How do you cover a patch of greasy side chains when glutamates sit right among them? The site on this ABM domain-containing protein from an unclassified Methylophaga is largely helical, and mixes phenylalanine, leucines and methionines, which favor burial, with carboxylates that need water or a polar partner. The binder is a nanobody. All structures and binding verdicts here come from prediction, and none from measurement.

The target, possibly one domain of a longer protein: MNKTDYVIDVAVFTVKEEFVAQLPTIRADLRQALKGFSGFLGLESLSPIGDSRIFVDLAKWDTMESVKVVAQAFESGDERFLPLMEAVEELNFMGYFQP

The starting nanobody: QVQLQESGGGLVQAGGSLRLSCAASGSSFIIPSMGWYRQAPGKEREQVAGIFWTGRTEYADSVKGRFTISRDNDTVYLQMNSLKPEDTAVYYCAAKAVPRGYSGDPPLYWGQGTQVTVSS

Co-folded model of the target and the binder:
Amino acid sequence: MNKTDYVIDVAVFTVKEEFVAQLPTIRADLRQALKGFSGFLGLESLSPIGDSRIFVDLAKWDTMESVKVVAQAFESGDERFLPLMEAVEELNFMGYFQP
Amino acid sequence: QVQLQESGGGLVQAGGSLRLSCAASGSSFIIPSMGWYRQAPGKEREQVAGIFWTGRTEYADSVKGRFTISRDNDTVYLQMNSLKPEDTAVYYCAAKAVPRGYSGDPPLYWGQGTQVTVSS
């Protein structure tokens, strides 16, 4: 077993102007929701340099199978993700990567 | 309440093309999924294509390679190419959307339907 294998879920999203101030709280709640899914390894929340409303989240997962479960819930608008969905103006990119 | 308004149906010759549009209104949230269903006379309603807010798409096997679903905010489109007589049906727009103050799984909303008729 290679224990260094993992999957990174990269999300690039634009936040509604009125929700930018709340984003730190929304991201903290998102991290708690993701901890409820098997295989979650961590969330790195990036903010733009300069005057932008485009943010990046990097979610790390142990396997693609784990990612598929959370992706299905996320895609279907599971209530654990509604606070983030309310704040999002646009999902600019979402993709999966491996080292 | 979420409302869906469809357009773009009509009569077309086999081999031709049509583009359906559906605009959603009344949602406070980005709509998790939108899509198209169709129902031919005497048949059950079936999914034709779906698109999620993440950009992922799904297609019925019968339309793969001929139909393309796309989305711009709360408007969804279905480009239908290489149309066949068996594509004749009423096409319905559908959306899973969250009305204000709702909790739980997003309910499914439907448009009124638009007729597509493909003549041989």
């Amino acid at each position: 077993m290679n224990k260094t294998d993992y999957v990174i879920d990269v999300a690039v999203f634009t936040v509604k102007e009125e929700f930018v101030a709340q984003l730190p709280t929304i991201r903290a709640d998102l991290r708690q929701a993701l901890k409820g899914f098997s295989g979650f390894l961590g969330l790195e929340s990036l903010s733009p340099i300069g005057d932008s409303r485009i943010f990046v989240d990097l979610a790390k997962w142990d396997t693609m199978e784990s990612v598929k479960v959370v992706a299905q819930a996320f895609e279907s608008g599971d209530e654990r993700f509604l606070p983030l969905m309310e704040a999002v103006e646009e999902l600019n990119f979402m993709g999966y990567f491996q080292p | 309440q979420v409302q869906l308004q469809e357009s773009g149906g009509g009569l077309v010759q086999a081999g031709g093309s049509l583009r359906l549009s559906c605009a959603a209104s009344g949602s406070s949230f980005i709509i998790p999924s939108m899509g198209w269903y169709r129902q031919a006379p005497g048949k059950e309603r079936e999914q034709v294509a779906g698109i999620f807010w993440t950009g992922r798409t799904e297609y019925a096997d019968s339309v793969k390679g001929r139909f393309t679903i796309s989305r711009d905010n709360d408007t969804v489109y279905l480009q239908m190419n290489s149309l066949k007589p068996e594509d004749t049906a009423v096409y319905y727009c559908a959306a899973k959307a969250v009305p204000r103050g709702y909790s739980g799984d997003p309910p499914l909303y439907w448009g009124q339907g638009t007729q597509v008729t493909v003549s041989s």

Numbering runs sequentially along each chain and follows no antibody scheme. Each round alters the nanobody and is compared with the incumbent, the best design so far.

Round 1 makes R56Y and G104D. Arg56 in CDR2 forms a salt bridge with the target's Glu75, and the backbone of Gly104 in CDR3 hydrogen-bonds to the target's Glu79. The result is a large predicted loss, with no reliable placement of the nanobody. Removing a charge pair and putting an acid near Glu79 could each hurt.

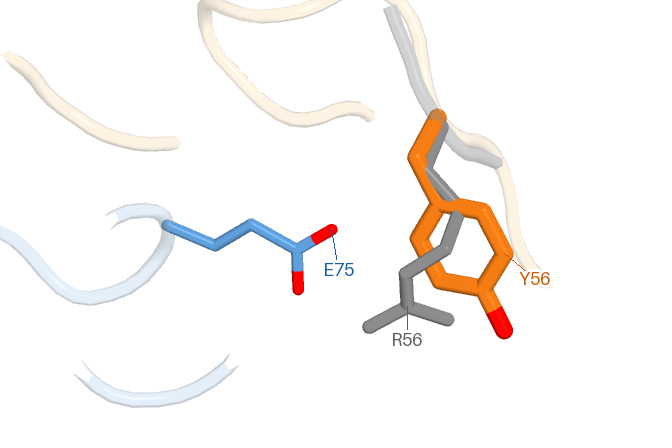
R56Y near target Glu75, overlaid on the earlier pose, with the old side chain gray, the new one orange and target residues blue. Each close-up shows one of several predicted models, with close polar atoms joined by dashes; a bond that most other predictions lack is treated as absent in the text.

Round 2 pairs T54I with G104N. Thr54 in CDR2 lies against the target's Phe74, Leu91 and Met94, and both touches and hydrogen-bonds to Glu75; Gly104 has its Glu79 bond. The variant is inferior by the score, and its pose is uncertain. Isoleucine gives up the hydroxyl while keeping a branch next to the backbone, which may fit poorly.

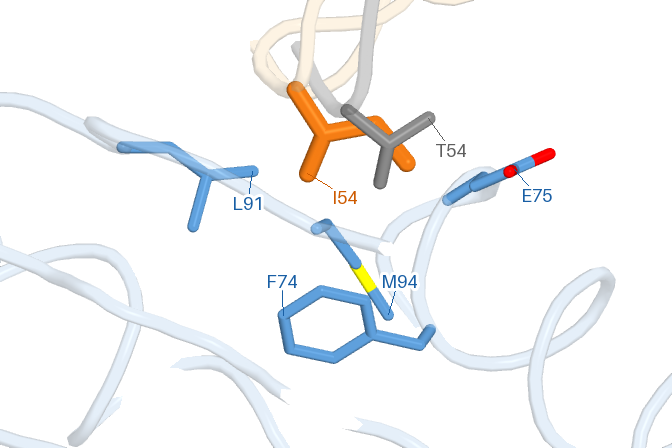
T54I with target Phe74, Glu75, Leu91 and Met94.

Round 3 tries P32R and G104E. Pro32 in CDR1 rests on the target's Ser76, Gly77 and Met85, while Gly104 binds Glu79. This is predicted to be damaging, and no dependable complex emerges. Arginine may be too polar beside Met85, and the new glutamate may repel Glu79.

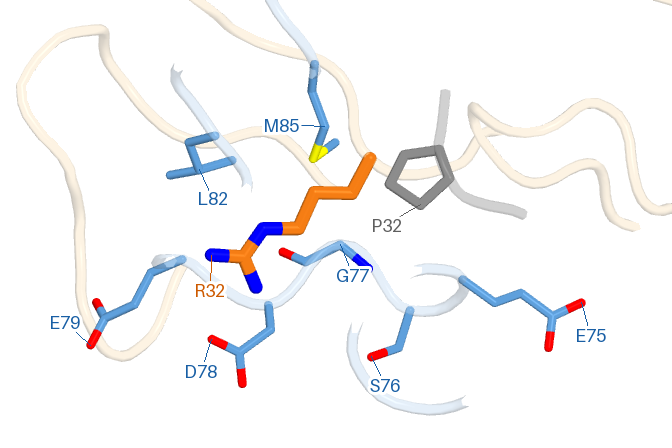
P32R among target Ser76, Gly77, Leu82 and Met85.

Round 4 changes CDR3 with S103R and P106L. Ser103 only grazes the target's Glu79, and Pro106 sits against Gly77. The score is essentially level, so the incumbent stays. Arg103 now lies along Glu79, while Leu106 just brushes Ser76 and Gly77. The nanobody shifts, separating its Phe29 from target Glu86 and its Trp53 from target Leu91, so gains and losses may cancel.

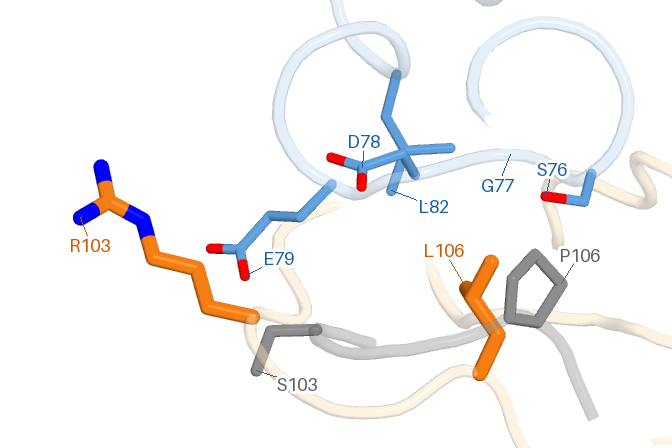
P106L and S103R near target Ser76, Gly77 and Glu79.

Round 5 combines T54I with G104A, replacing the threonine between Glu75 and the nonpolar patch, and the glycine bonded to Glu79. The pair is computed to be strongly unfavorable, with no trustworthy pose. Glycine may allow a backbone shape that even alanine disturbs, though Ile54 could equally be responsible.

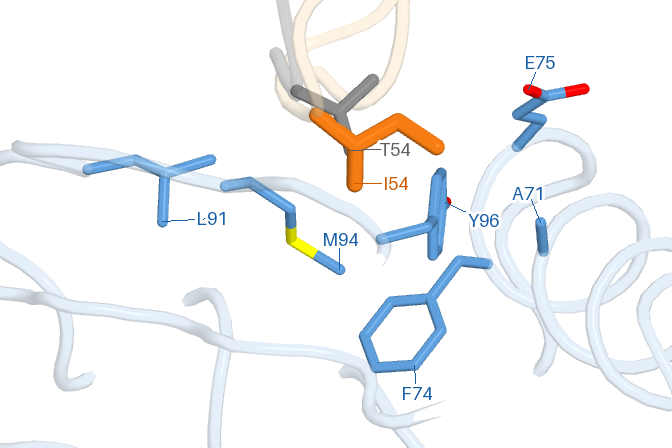
T54I facing target Phe74, Glu75, Leu91 and Met94.

Round 6 puts T54I with S28D. Ser28 in CDR1 has only a glancing contact with the target's Lys16, and Thr54 has the contacts above. The design is predicted to bind far more weakly, and its placement is unresolved. Three different partners have accompanied Ile54 in a loss, which casts suspicion on it without isolating it.

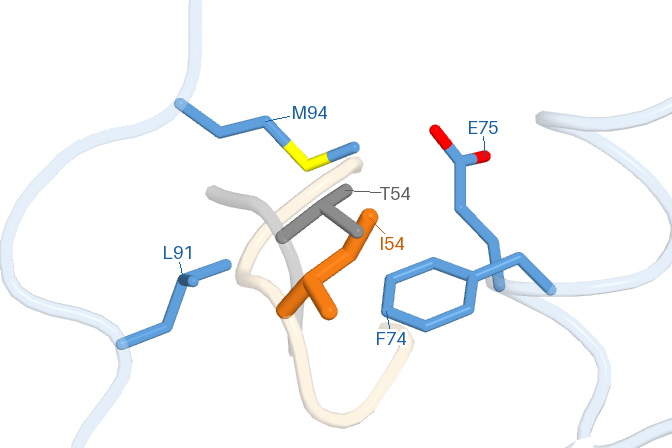
T54I beside target Phe74, Glu75, Leu91 and Met94.

Round 7 uses P32Q and P106A, exchanging two prolines that both contact the target's Gly77. A predicted loss follows, with no settled binding mode. Glutamine brings an amide toward Met85, and alanine offers less surface than proline, so either could weaken the packing.

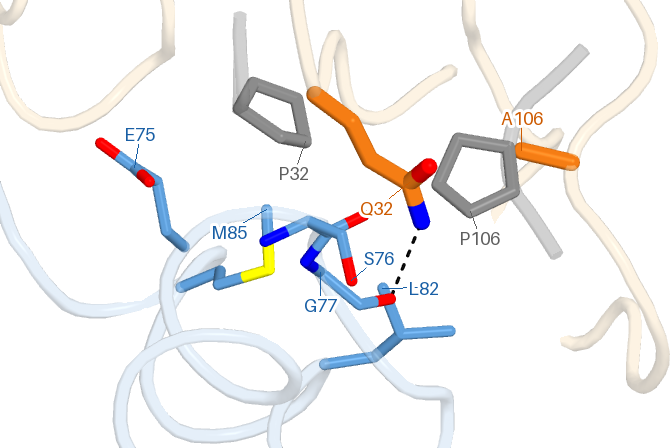
P32Q and P106A around target Ser76, Gly77 and Met85.

Round 8 tests P32N and T54R, at the residues touching the target's Met85 and Met94, respectively. The variant is much inferior by the score and cannot be placed with confidence. Arginine might seem a match for Glu75, but position 54 also faces nonpolar residues, where burying a charge would be costly.

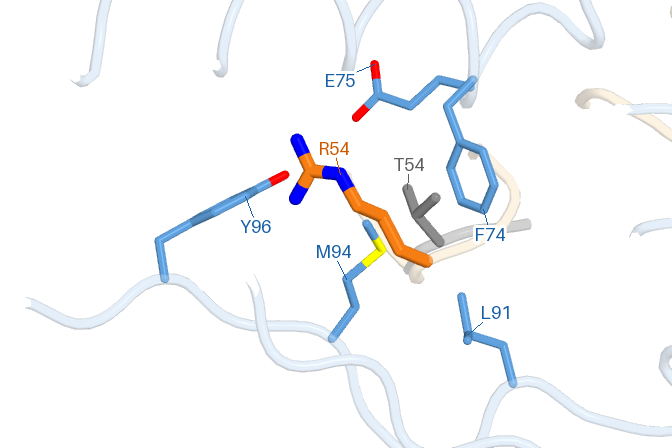
T54R overlaid on the earlier pose, near target Phe74, Glu75, Leu91 and Met94.

Round 9 makes F52P and R56I in CDR2. Both old residues lie against the target's Glu75, with Arg56 supplying the salt bridge. The change is computed to be unfavorable, and the docking is uncertain. Isoleucine cannot pair with the carboxylate, and proline may distort the loop.

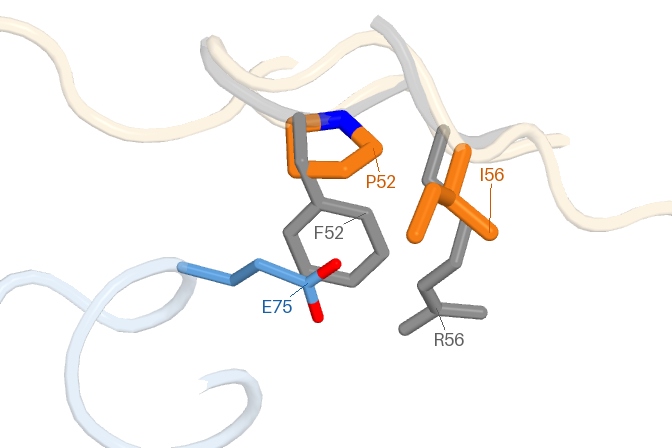
R56I and F52P overlaid on the earlier pose beside target Glu75.

Round 10 introduces S28T and P32S. Ser28 is at the fringe near target Lys16, while Pro32 covers Ser76, Gly77 and Met85. This is predicted to be very damaging, leaving no credible pose. Since the threonine is conservative, lost nonpolar surface at 32 is the likelier cause.

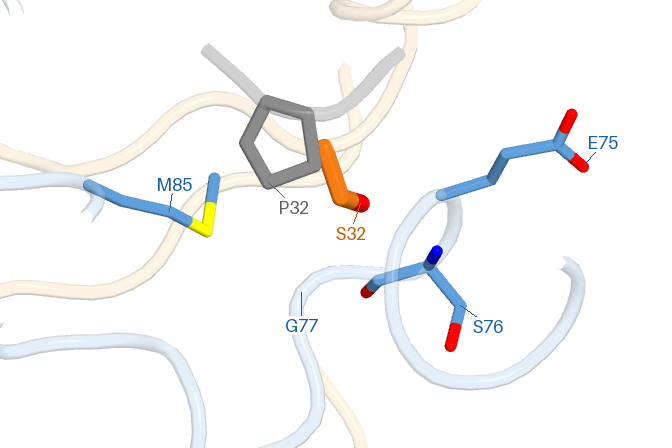
P32S overlaid on the earlier pose, near target Ser76, Gly77 and Met85.

Round 11 tries P32L and S103K, replacing that same proline and the serine that skims target Glu79. The design is predicted to bind more tightly and becomes the incumbent. Leu32 contacts Gly77 and Met85, whereas Lys103 hardly reaches Glu79. The nanobody's Ile30 adds contacts with target Leu82 and Glu86, but Phe29 leaves Glu86, and Trp53 loses its Glu75 contact and its hydrogen bond to the Phe74 backbone. Leucine probably suits Met85 better than the polar replacements do, although lysine's charge may also help on this acidic surface.

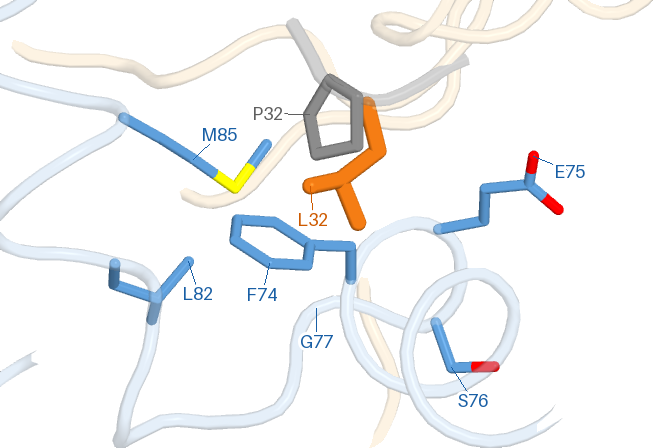
P32L with target Gly77, Leu82 and Met85.

Round 12 applies F52Y and T54M. Phe52 rests on the target's Glu75, and in this incumbent Thr54 hydrogen-bonds to Glu75 and touches Met94. The result is a predicted gain, and both substitutions carry forward. Tyr52 keeps the Glu75 contact, while Met54 gives up the hydrogen bond and lies against Phe74 and Met94. A flexible, unbranched, nonpolar chain plausibly fits where isoleucine and arginine do not, but tyrosine may share the credit.

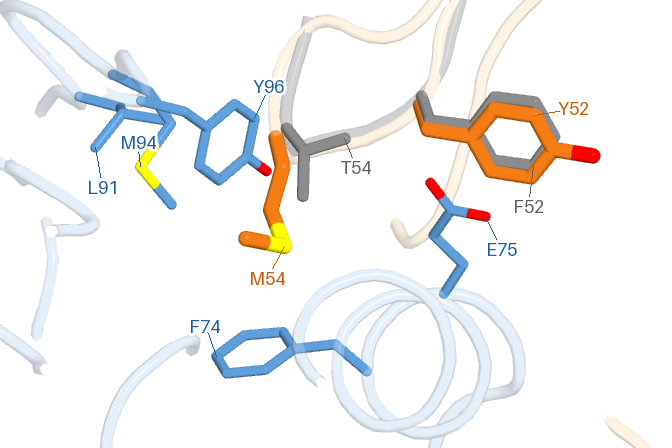
T54M and F52Y with target Phe74, Glu75 and Met94.

Round 13 makes L32P and W53F. Leu32 touches the target's Gly77 and Met85, and Trp53 in CDR2 spans Phe74, Met85, Val88 and Leu91. The variant is computed to be highly unfavorable, with no convincing pose. The starting design docks with proline at 32, so the smaller ring at 53 is suspect, though undoing the leucine may contribute.

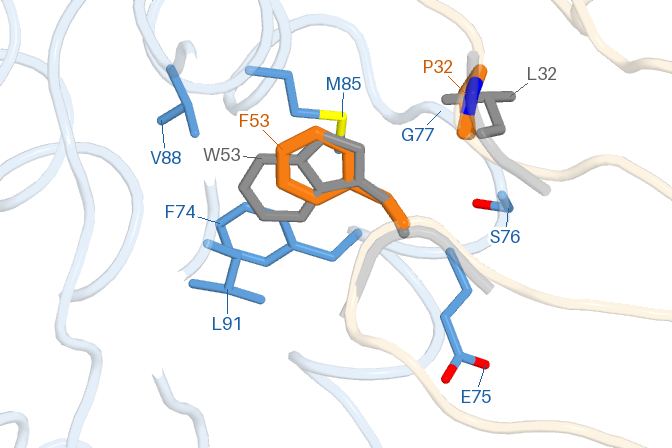
L32P and W53F near target Phe74, Gly77, Met85, Val88 and Leu91.

Round 14 tests L32F and R56K, at the leucine on target Gly77 and Met85 and the arginine paired with Glu75. A large predicted loss results, and the pose becomes unreliable. Both substitutions keep their chemical class, so shape may matter: phenylalanine is bulkier, and lysine lacks arginine's reach and forked hydrogen bonding.

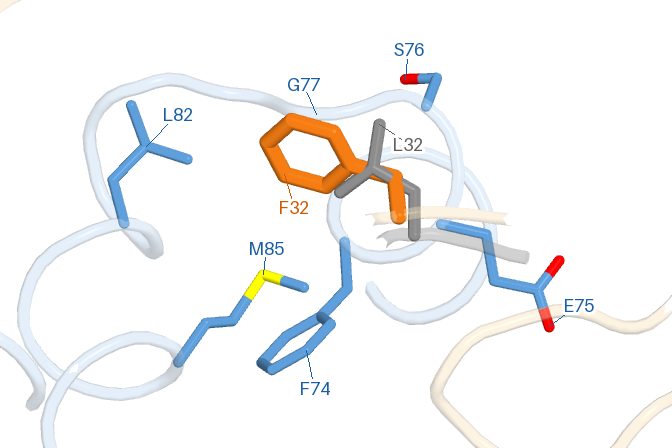
L32F beside target Gly77, Leu82 and Met85.

Round 15 combines I30K and M54Y. Ile30 in CDR1 covers the target's Leu82, Met85 and Glu86, while Met54 meets Phe74 and Met94. The design is far inferior by the score, without a well-defined complex. Lysine could reach for Glu86 but may sacrifice nonpolar packing, and a rigid ring may crowd position 54.

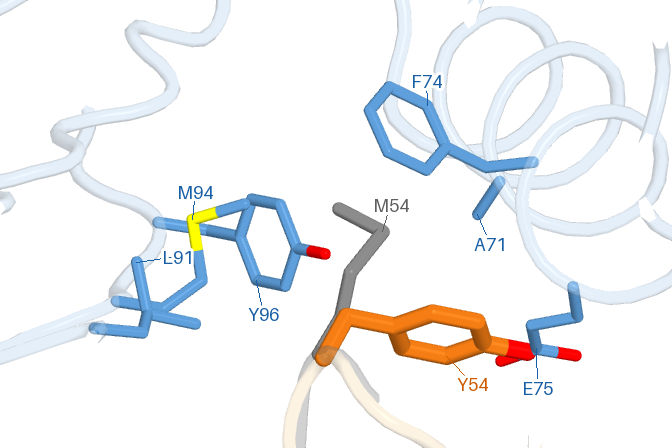
M54Y overlaid on the earlier pose, near target Phe74, Leu91 and Met94.

Round 16 makes R100N and P106R in CDR3. In the incumbent, Arg100 forms a salt bridge with the target's Glu86, and Pro106 only brushes Ser76. The pair is predicted to be advantageous and becomes the new incumbent. Asn100 has no persistent target contact, but Arg106 hydrogen-bonds to the Gly77 backbone. The nanobody's unchanged Tyr102 now settles on target Leu82 and Pro83 and hydrogen-bonds to Glu86. The loop seems to trade a salt bridge for broader contact, though the two substitutions cannot be separated.

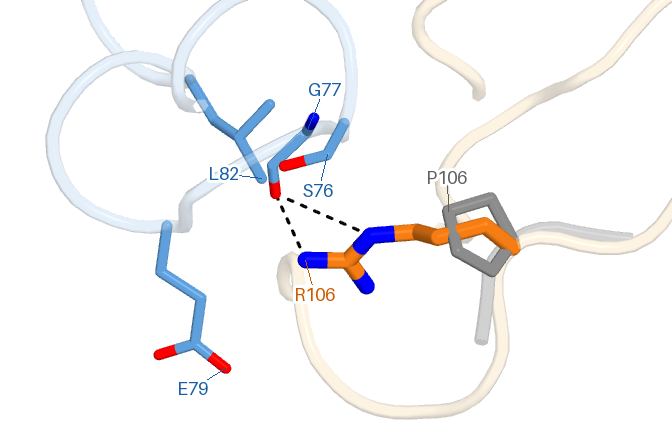
P106R near target Ser76, Gly77 and Glu79.

Round 17 tries W53Y and Y102I. Trp53 covers the target's Phe74, Met85, Val88 and Leu91, and Tyr102 holds Leu82, Pro83 and Glu86. Binding is predicted to be much weaker. The pose moves, Tyr53 retains only Met85, and Ile102 makes no lasting contact. Both aromatic anchors are diminished, which probably explains the drop.

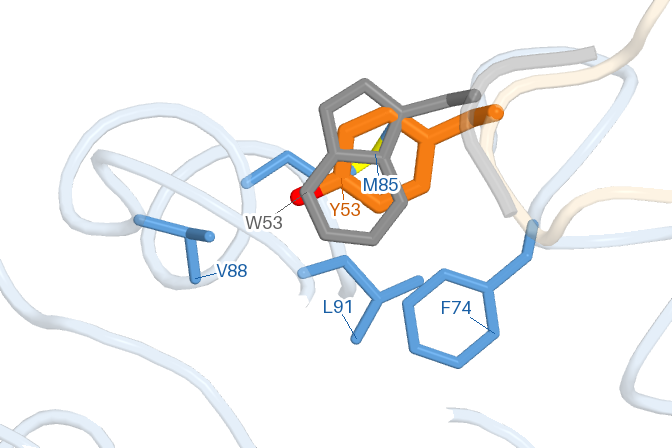
W53Y with target Phe74, Met85, Val88 and Leu91.

Round 18 pairs M54L with V98I. Met54 contacts the target's Phe74 and Met94, and Val98 in CDR3 touches Leu82. These are predicted to be severely damaging, and no firm pose is found. The contacts do not explain so large an effect, though branching at 54 or extra bulk at 98 could upset a close fit.

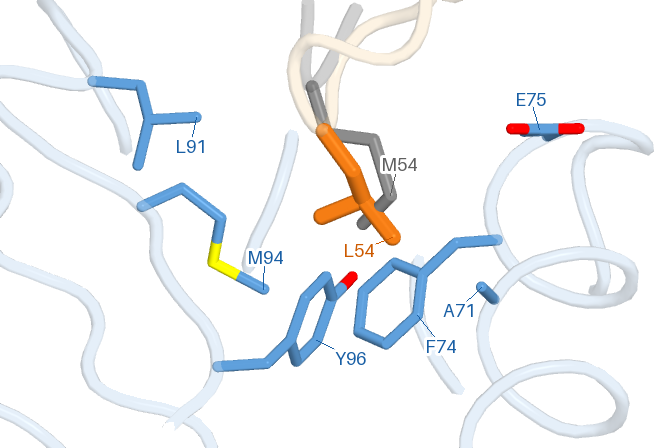
M54L among target Phe74, Leu91 and Met94.

The best design overall comes from round 16 and carries P32L, F52Y, T54M, R100N, S103K and P106R. It is far superior to the start by the score, and its modelled interface is confident.

Its sequence: QVQLQESGGGLVQAGGSLRLSCAASGSSFIILSMGWYRQAPGKEREQVAGIYWMGRTEYADSVKGRFTISRDNDTVYLQMNSLKPEDTAVYYCAAKAVPNGYKGDRPLYWGQGTQVTVSS

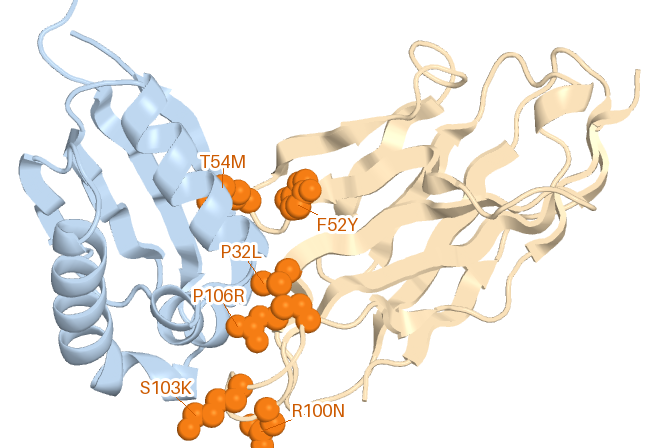
The final complex, with the target pale blue, the nanobody pale orange and side chains that differ from the start as orange spheres.

For this target, the predictions favor a closely fitted nonpolar center. The nanobody's Trp53 supplies a broad ring over target Phe74, Met85, Val88 and Leu91, and its flexible Met54 reaches Phe74 and Met94. Aliphatic Ile30, Leu32 and Val98 together cover target Leu82 and Met85. Around that center, the favored design meets target Glu75 with Arg56 and the Tyr52 ring, Glu86 with the Tyr102 hydroxyl, and the Gly77 backbone with Arg106.

The predictions argue against polar or aromatic residues at nanobody position 32, smaller rings at 53, and branched, aromatic or charged replacements for Met54. They also favor keeping Ile30, Arg56, Tyr102 and Gly104. Every substitution is tested with a partner, so these are inferences from pairs, strongest where several variants agree.